Target, ACB domain-containing protein from Gnathostomata: VWFKGESDIFKASVGKVSRFPSNDMMLKFYSYYKQATLGPCNIPRPGFWDAVGKAKWDAWNSLGDMEKEEAMSAYVDEMKLVGSTPTIF

Starting antibody Fv, each chain numbered sequentially: VH: EVQLVQSGAEVKKPGSSVKVSCKASGYSSYIFWLHWVRQAPGQGLEWIGYIFPLIDRIKYAQKFQGRVTLTSDKSTSTAYMELSSLRSEDTAVYYCARGERRGDPLDVWGQGTTVTVSS VL: DIQMTQSPSSLSASVGDRVTITCRASEHIRNSLSWYQQKPGKVPKLLIYNVDKLAEGVPSRFSGSGSGTDFTLTISSLQPEDVATYYCQHQSSYGSTFGQGTRLEIK

The two are predicted to dock like this:
Amino acid sequence: VWFKGESDIFKASVGKVSRFPSNDMMLKFYSYYKQATLGPCNIPRPGFWDAVGKAKWDAWNSLGDMEKEEAMSAYVDEMKLVGSTPTIF
Amino acid sequence: EVQLVQSGAEVKKPGSSVKVSCKASGYSSYIFWLHWVRQAPGQGLEWIGYIFPLIDRIKYAQKFQGRVTLTSDKSTSTAYMELSSLRSEDTAVYYCARGERRGDPLDVWGQGTTVTVSS
Amino acid sequence: DIQMTQSPSSLSASVGDRVTITCRASEHIRNSLSWYQQKPGKVPKLLIYNVDKLAEGVPSRFSGSGSGTDFTLTISSLQPEDVATYYCQHQSSYGSTFGQGTRLEIK
Repeated sequence: VWFKGESDIFKASVGKVSRFPSNDMMLKFYSYYKQATLGPCNIPRPGFWDAVGKAKWDAWNSLGDMEKEEAMSAYVDEMKLVGSTPTIF
Repeated sequence: EVQLVQSGAEVKKPGSSVKVSCKASGYSSYIFWLHWVRQAPGQGLEWIGYIFPLIDRIKYAQKFQGRVTLTSDKSTSTAYMELSSLRSEDTAVYYCARGERRGDPLDVWGQGTTVTVSS
Repeated sequence: DIQMTQSPSSLSASVGDRVTITCRASEHIRNSLSWYQQKPGKVPKLLIYNVDKLAEGVPSRFSGSGSGTDFTLTISSLQPEDVATYYCQHQSSYGSTFGQGTRLEIK
């Protein structure tokens, strides 16, 4: 059976950025996380002085109308592909 | 401010392949949903597929599944559409077009690449 | 794949006429419905997005409406420069589909 649903795996995986092989992979997980928790991006794009913040905002904003449930599922599915096993907390 | 510039016209023989490039310019060129759309002479617009490199998402219209491959090169901000096993009915203008976000309208279009398939 | 059927396939109208073009989806869709104008020899241009939102720079004589499966593009007073082919487009998680197009001409 699924592990109390994708929500539990999602929560266990949050904040493990240092385990990802690239910045692109980190942005993928960040964007799914923000979409799953807050929905479509609703804040202004960071200014030119914040290159990392702009990249993160762009990744989140690009998911557009993706439903929260879909974003959560995508996050979990991607964690499975990279071989990460969620830790029950 | 975002522009899409496509490669030049191609003339191909049946059975061969064509690879059309689409280079994006502008600040956010590496993050967007890039669609490919074609238009045969005198015909309507036909959606081929999209690619969104950030999340490794690629989707093809069923008609093109198995013959089309969409790829991208983030270092050059260039996307590619390769169509194989060409037939005369593949003669068309091929467009790349972008949606800023998933589900957004196609607000920026490339100039089009004419592909002619003839023997 | 969702099918998008436009009606009519072509029409002729006089300058000043109110013109209505419809687009019917094969199933209930949300608001990711757009309209494009393509003049002869040109690339398509976005007119309307999210069913009823006017794209920047598009004259106010263009409007969109509809919901569910039935959507309409309206030109309130046809102008000579509106000669074009018009396309509706739907996007979903499974991809995108264009209508077959409606060719509009001046009588």

All structures and outcomes here are computed predictions, not assay measurements.

## Mutant 1

Heavy-chain R101 lies against target N61, S62 and G64, while light-chain R30 grazes target E67. The binder with heavy-chain R101F/light-chain R30H is predicted to underperform the starting design. No reliable pose emerges, so contacts cannot explain the loss.

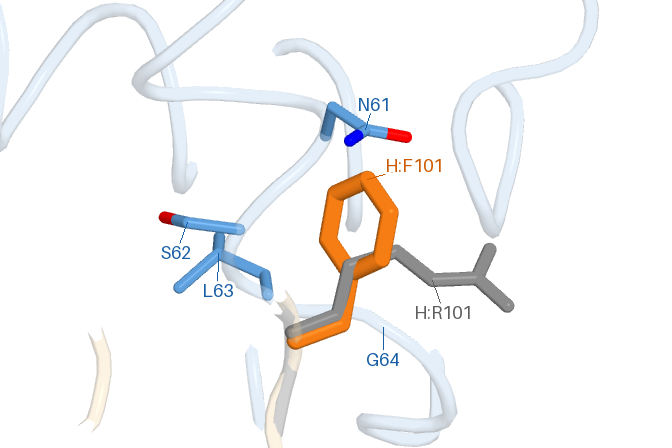
Heavy-chain R101F laid onto the earlier pose, with the old side chain gray, the new one orange and target N61, S62, L63 and G64 blue. These views use one predicted model apiece and draw its polar contacts as dashes; only those that persist from model to model count as bonds in the text.

## Mutant 2

Heavy-chain Y27F/F52Y changes two aromatics: Y27 brushes target R45, and F52 rests on target S62. As a result, predicted affinity is essentially neither gained nor lost. F27 has no lasting contact, while Y52 stays on S62 and adds a hydrogen bond without evident benefit. Neither edit is kept.

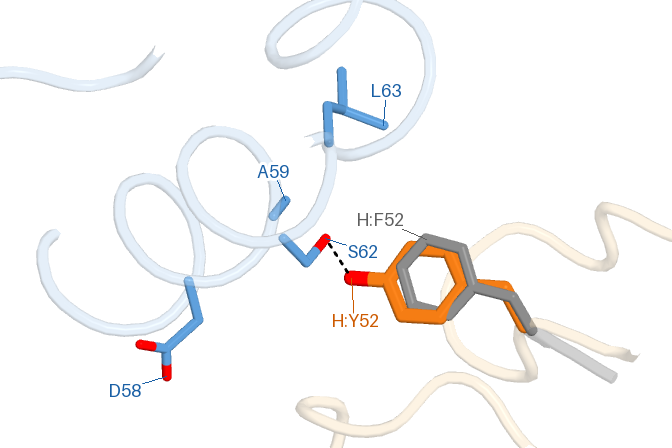
Heavy-chain F52Y beside target D58, A59, S62 and L63.

## Mutant 3

Heavy-chain L54H/R101P replaces the leucine against target L27 and A59 and the arginine along target N61, S62 and G64. Modelled target engagement is reduced relative to the starting design. The pose is uncertain. Histidine may suit the nonpolar patch poorly, or proline may distort CDR-H3.

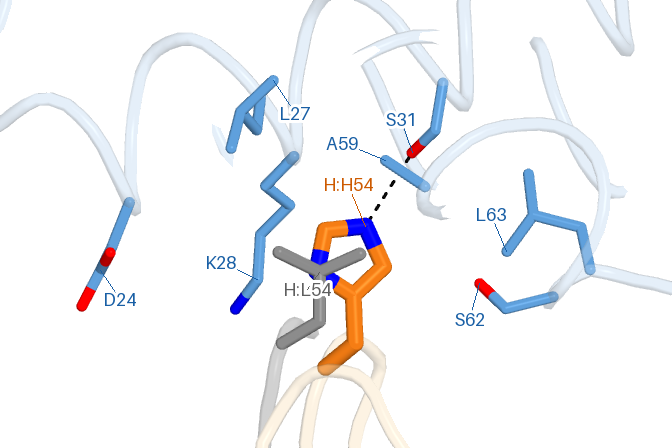
Heavy-chain L54H among target residues including L27, K28 and A59.

## Mutant 4

Heavy-chain Y27F/R101S alters the tyrosine near target R45 and shortens the arginine spanning target N61, S62 and G64. With these edits in place, the binder is expected to underperform the starting design. Its placement is unresolved. Y27F is tolerated in mutant 2, so suspicion falls on losing the long arginine.

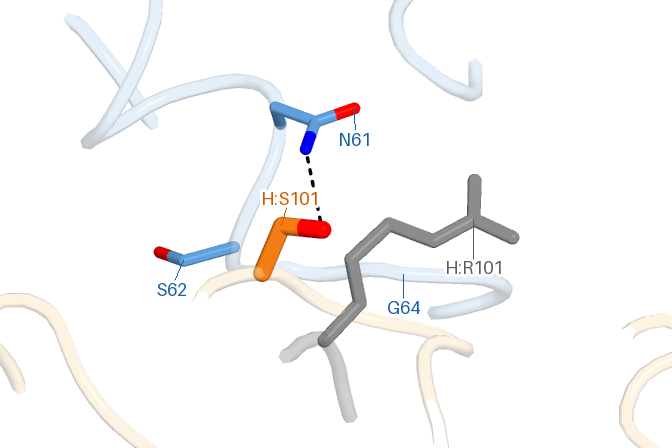
Heavy-chain R101S beside target N61, S62 and G64.

## Mutant 5

The edits are heavy-chain S28M/R102K. S28 has no stable contact. R102 makes a backbone-to-backbone hydrogen bond with target S62, lies on target L63 and M66, and forms a salt bridge with target E70. Benchmarked against the starting design, the mutant ranks about equally for predicted binding. Lysine preserves the charge, but the pose is too uncertain to show whether the bridge survives. Neither edit is kept.

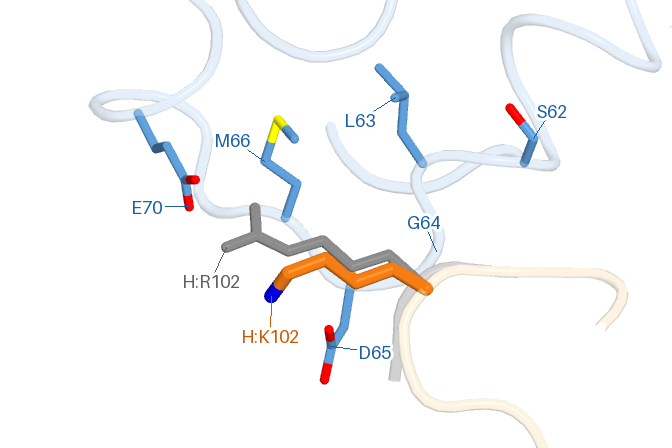
Heavy-chain R102K near target S62, L63, M66 and E70.

## Mutant 6

Heavy-chain G103 skims target D65, and light-chain K53 has no regular target partner. The binder with heavy-chain G103S/light-chain K53N roughly matches the starting design in predicted binding. Neither new residue holds a contact, which may explain the indifference. The starting design stays.

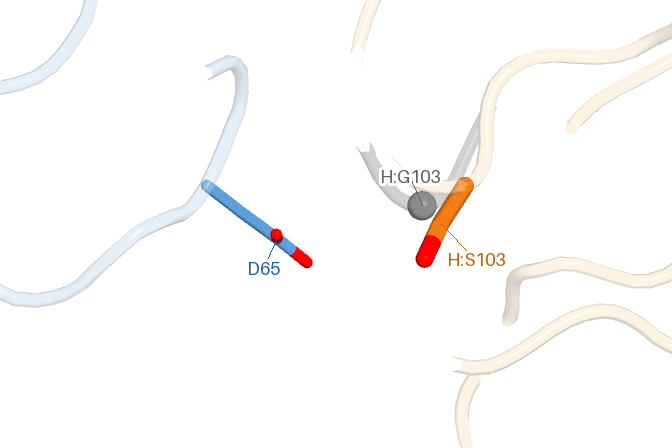
Heavy-chain G103S with target D65.

## Mutant 7

Heavy-chain F52M/R101M replaces the ring on target S62 and the arginine along target N61, S62 and G64. As a result, predicted affinity is lost. No dependable pose is found. Methionine is long but lacks arginine's charged, hydrogen-bonding tip, which may matter, although the missing ring could also be responsible.

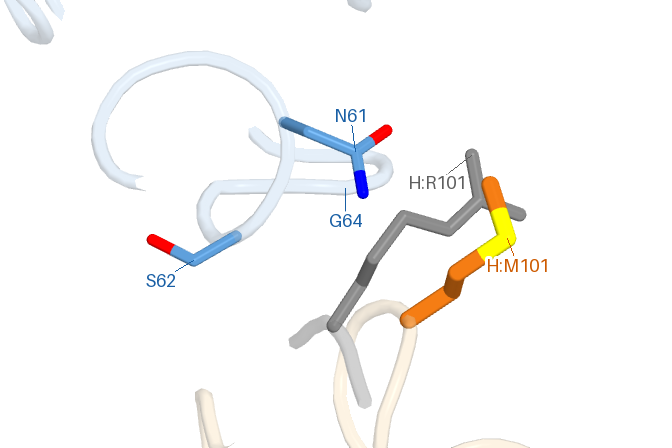
Heavy-chain R101M laid onto the earlier pose, beside target N61, S62 and G64.

## Mutant 8

Heavy-chain R102I/G103D changes neighbours in CDR-H3. R102 engages target S62, L63, M66 and E70, while G103 only brushes target D65. Modelled target engagement is greatly improved, and this becomes the best design so far.

I102 keeps the backbone bond to S62 and the packing against L63, giving up M66 and the E70 salt bridge. D103 hydrogen-bonds to the backbone of D65, despite their like charges. Elsewhere, heavy-chain W33, L54 and I55 gain packing against target S62, D58 and L27, respectively. A branched side chain and the replacement of flexible glycine may settle the loop and seat its neighbours better, though neither edit is tested alone.

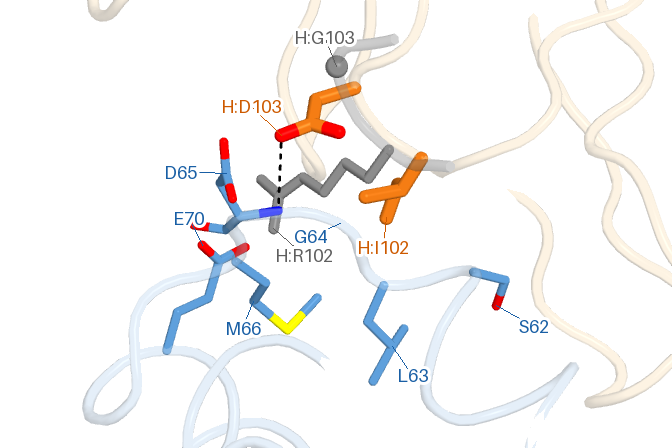
Heavy-chain R102I/G103D with target S62, L63, G64, D65, M66 and E70.

## Mutant 9

Heavy-chain I31L/I55L shifts the branch point of two side chains: I31 rests on target D58, and I55 on target L27 and K28. With these edits in place, the binder is predicted to fall far below the best design so far. L31 retains D58, while L55 keeps K28 and trades L27 for target Y32. Heavy-chain W33 and L54 lose their recently gained packing, though heavy-chain R57 gains a salt bridge to target E70. Hydrophobicity hardly changes, so shape is the likely cause.

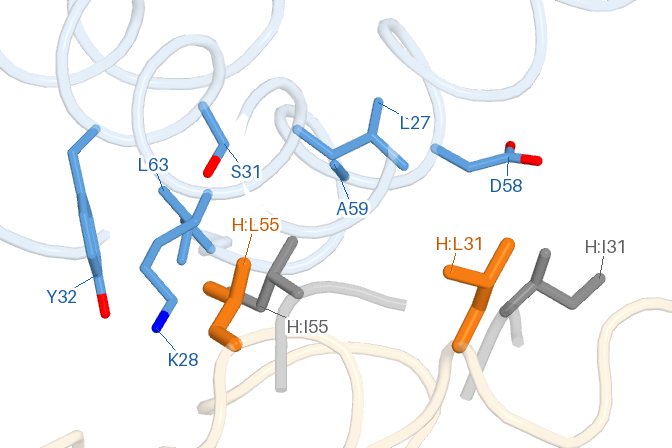
Heavy-chain I31L/I55L near target L27, K28, Y32 and D58.

## Mutant 10

Heavy-chain I55L/light-chain K53N changes the isoleucine on target L27 and K28 and a lysine without lasting contact. Benchmarked against the best design so far, the mutant ranks far lower for predicted binding. L55 again trades L27 for target Y32, and heavy-chain R57 again reaches target E70. Heavy-chain L54 loses target D58, and heavy-chain D56 loses a backbone hydrogen bond to K28. N53 remains unengaged and is tolerated in mutant 6, so leucine's fit is the probable problem.

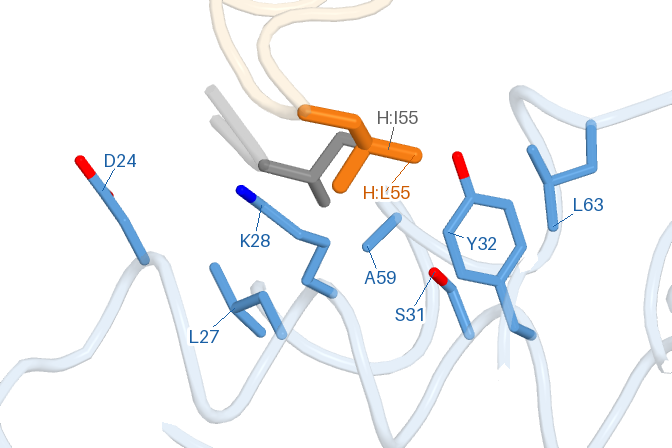
Heavy-chain I55L near target L27, K28, S31 and Y32.

## Mutant 11

Heavy-chain W33 presses against target S62 and hydrogen-bonds to its backbone. Light-chain R30 now bonds to the backbone of target D65 and forms a salt bridge with target E67. The binder with heavy-chain W33N/light-chain R30H is predicted to underperform the best design so far by a wide margin. N33 only grazes S62, and H30 holds no contact. Both shorter side chains probably lack the reach, and a salt bridge gained between heavy-chain D56 and target K28 does not compensate.

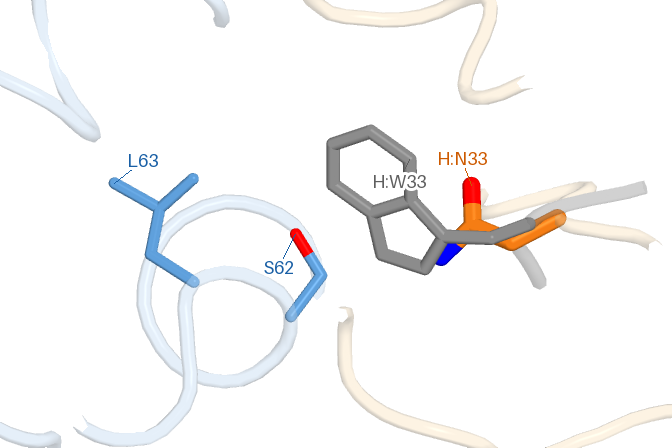
Heavy-chain W33N beside target S62 and L63.

## Mutant 12

Heavy-chain I102N/light-chain R30P replaces the isoleucine at target S62 and L63 and the arginine at target D65 and E67. As a result, predicted affinity drops sharply. There is no trustworthy pose to inspect. A polar amide beside L63 and the loss of positive charge near the acidic pair are both plausible costs.

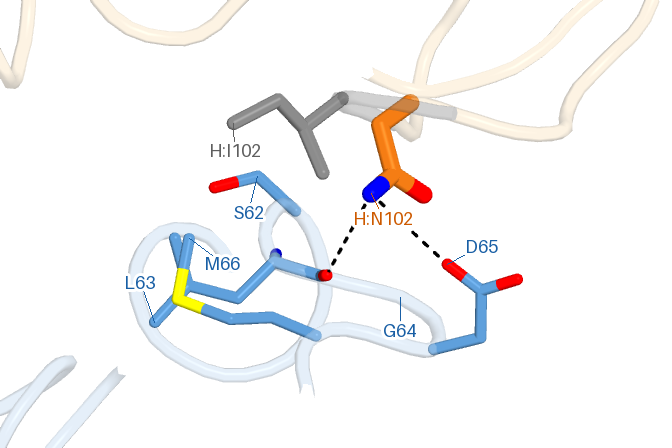
Heavy-chain I102N with target S62, L63, G64, D65 and M66.

## Mutant 13

The edits are heavy-chain P53V/I55V. P53 lightly touches target D24, and I55 sits on target L27 and K28. Modelled target engagement is greatly reduced relative to the best design so far. V53 has no stable contact, and V55 retains only K28. Heavy-chain L54 loses target D58 and A59, while heavy-chain Y30 picks up D24. Valine may underfill the space at 55, or removing proline may loosen CDR-H2.

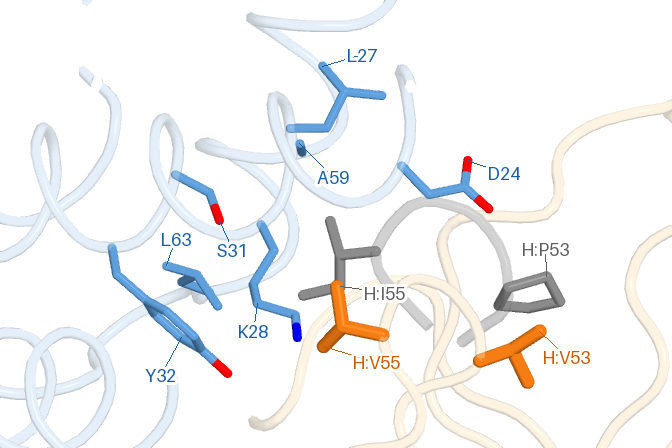
Heavy-chain P53V/I55V near target D24, L27, K28 and Y32.

## Mutant 14

Heavy-chain I31R/R101Q changes the isoleucine on target D58 and the arginine along target N61, S62 and G64. With these edits in place, the binder is expected to fall well short of the best design so far. The pose is unresolved, leaving no evidence that R31 pairs with D58. Either edit could be costly, although the loss fits the earlier R101 replacements.

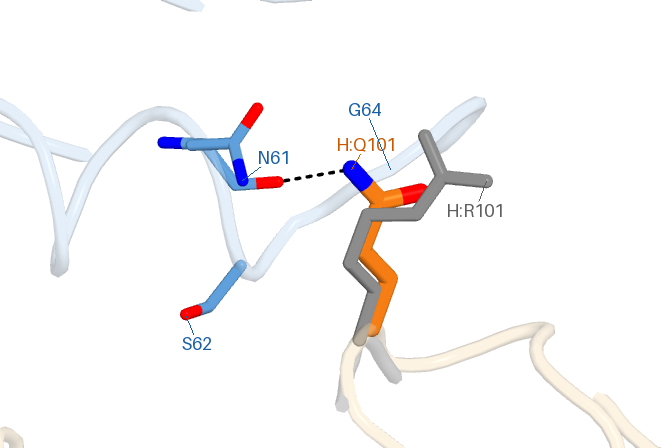
Heavy-chain R101Q beside target N61, S62 and G64.

## Mutant 15

Heavy-chain F52H/P105G changes the ring on target S62 and a CDR-H3 proline with no persistent contact. Benchmarked against the best design so far, the mutant ranks higher for predicted binding, and both edits carry forward.

H52 hydrogen-bonds to S62, while G105 stays unengaged. Heavy-chain S28 and S29 gain hydrogen bonds to target R45 and D58, respectively, and heavy-chain I31 reaches target A59. The extra packing that heavy-chain W33, L54 and I55 acquire in mutant 8 disappears. Tyrosine at 52 also bonds to S62, without a gain, so histidine's smaller ring or glycine's flexibility may matter more than that bond alone.

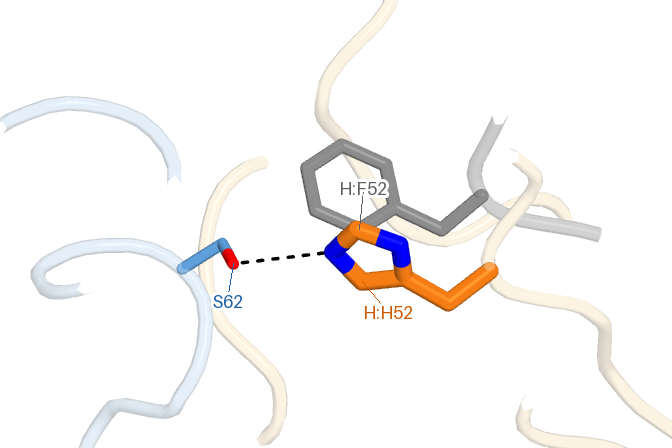
Heavy-chain F52H with target S62.

## Mutant 16

Heavy-chain L54 now lies against target D24, L27 and A59, and heavy-chain R101 still covers target N61, S62 and G64. The binder with L54F/R101Y is predicted to underperform the best design so far by a large margin. No reliable pose is available. The rings may fit poorly where leucine and flexible arginine sit, but their effects cannot be separated.

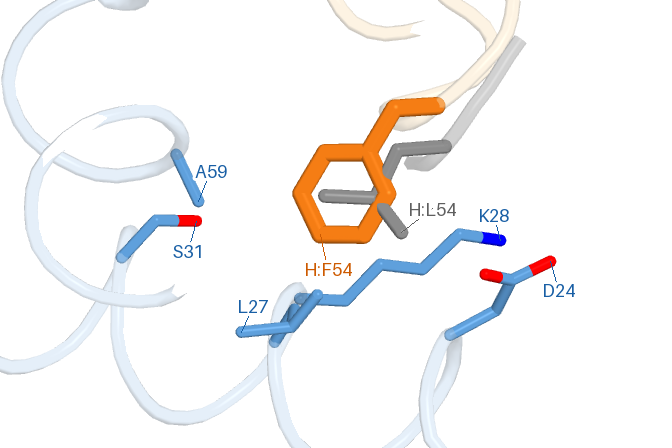
Heavy-chain L54F among target D24, L27, K28, S31 and A59.

## Mutant 17

The edits are heavy-chain I55F/E100K. I55 now rests on target K28 and Y32, and E100 skims target N61 and S62. As a result of the pair, predicted affinity is gained over the best design so far, and both edits are kept.

F55 retains K28 and Y32 and extends to target S31 and L63, while K100 only grazes S62. Heavy-chain L54 gains K28, and heavy-chain R57 hydrogen-bonds to Y32. Heavy-chain I102 gives up packing against target L63 and G64, and light-chain S93 loses a hydrogen bond to target E70. The broad ring plausibly fills this surface better than aliphatic side chains, though the charge reversal could also help near the target's acidic residues.

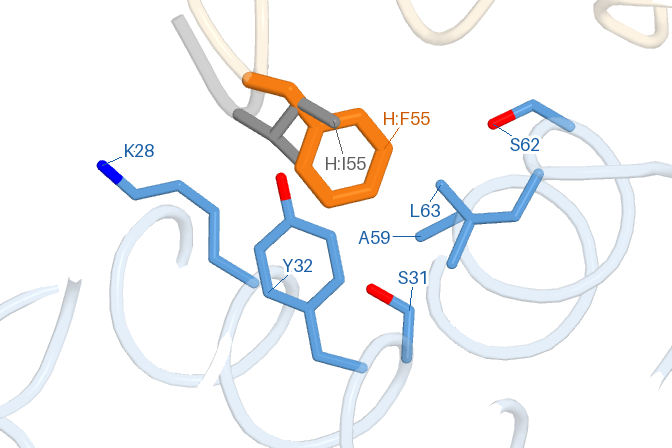
Heavy-chain I55F near target K28, S31, Y32 and L63.

## Final design

Mutant 17 is the best overall, with predicted binding far above the start. It carries heavy-chain F52H/I55F/E100K/R102I/G103D/P105G and an unchanged light chain.

Final sequence: VH: EVQLVQSGAEVKKPGSSVKVSCKASGYSSYIFWLHWVRQAPGQGLEWIGYIHPLFDRIKYAQKFQGRVTLTSDKSTSTAYMELSSLRSEDTAVYYCARGKRIDDGLDVWGQGTTVTVSS VL: DIQMTQSPSSLSASVGDRVTITCRASEHIRNSLSWYQQKPGKVPKLLIYNVDKLAEGVPSRFSGSGSGTDFTLTISSLQPEDVATYYCQHQSSYGSTFGQGTRLEIK

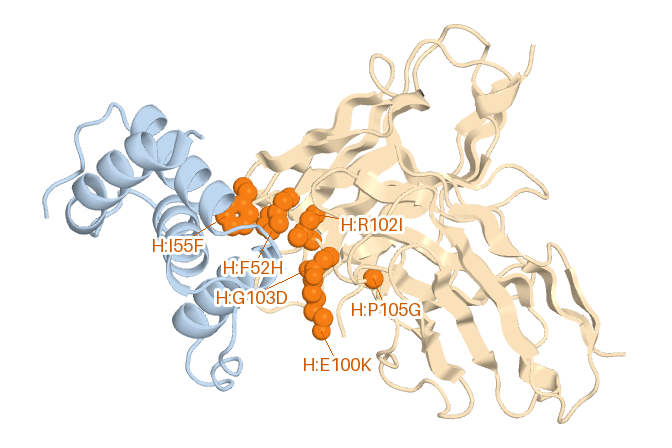
The whole final complex, with the target pale blue, the binder pale orange and side chains that differ from the start as orange spheres.

## What the target wants

The predictions favor a mostly heavy-chain interface centred on target S62, which hydrogen-bonds with heavy-chain W33, H52 and the backbone of I102. Alongside, they favor a long arginine at heavy-chain 101 across target N61, S62 and G64. Heavy-chain I102 with D103 is preferred to the original arginine and glycine, with the aspartate bonding to the backbone of target D65.

On the target's helices, the predictions favor nonpolar heavy-chain residues of particular shapes: I31 against target A55, D58 and A59, L54 against target D24, L27 and K28, and aromatic F55 across target K28, S31, Y32 and L63. Heavy-chain S29 adds a hydrogen bond to D58. Basic residues meet the surrounding acids, with heavy-chain K74 at target D24, heavy-chain R57 at target E70, and light-chain R30 at target D65 and E67.

The predictions most consistently disfavor replacing heavy-chain R101 or putting leucine at heavy-chain 55. Mutants with heavy-chain V55, N33 or N102, or without heavy-chain L54 or light-chain R30, also fare worse. Every edit is tested in a pair, so these single-position preferences remain inferences.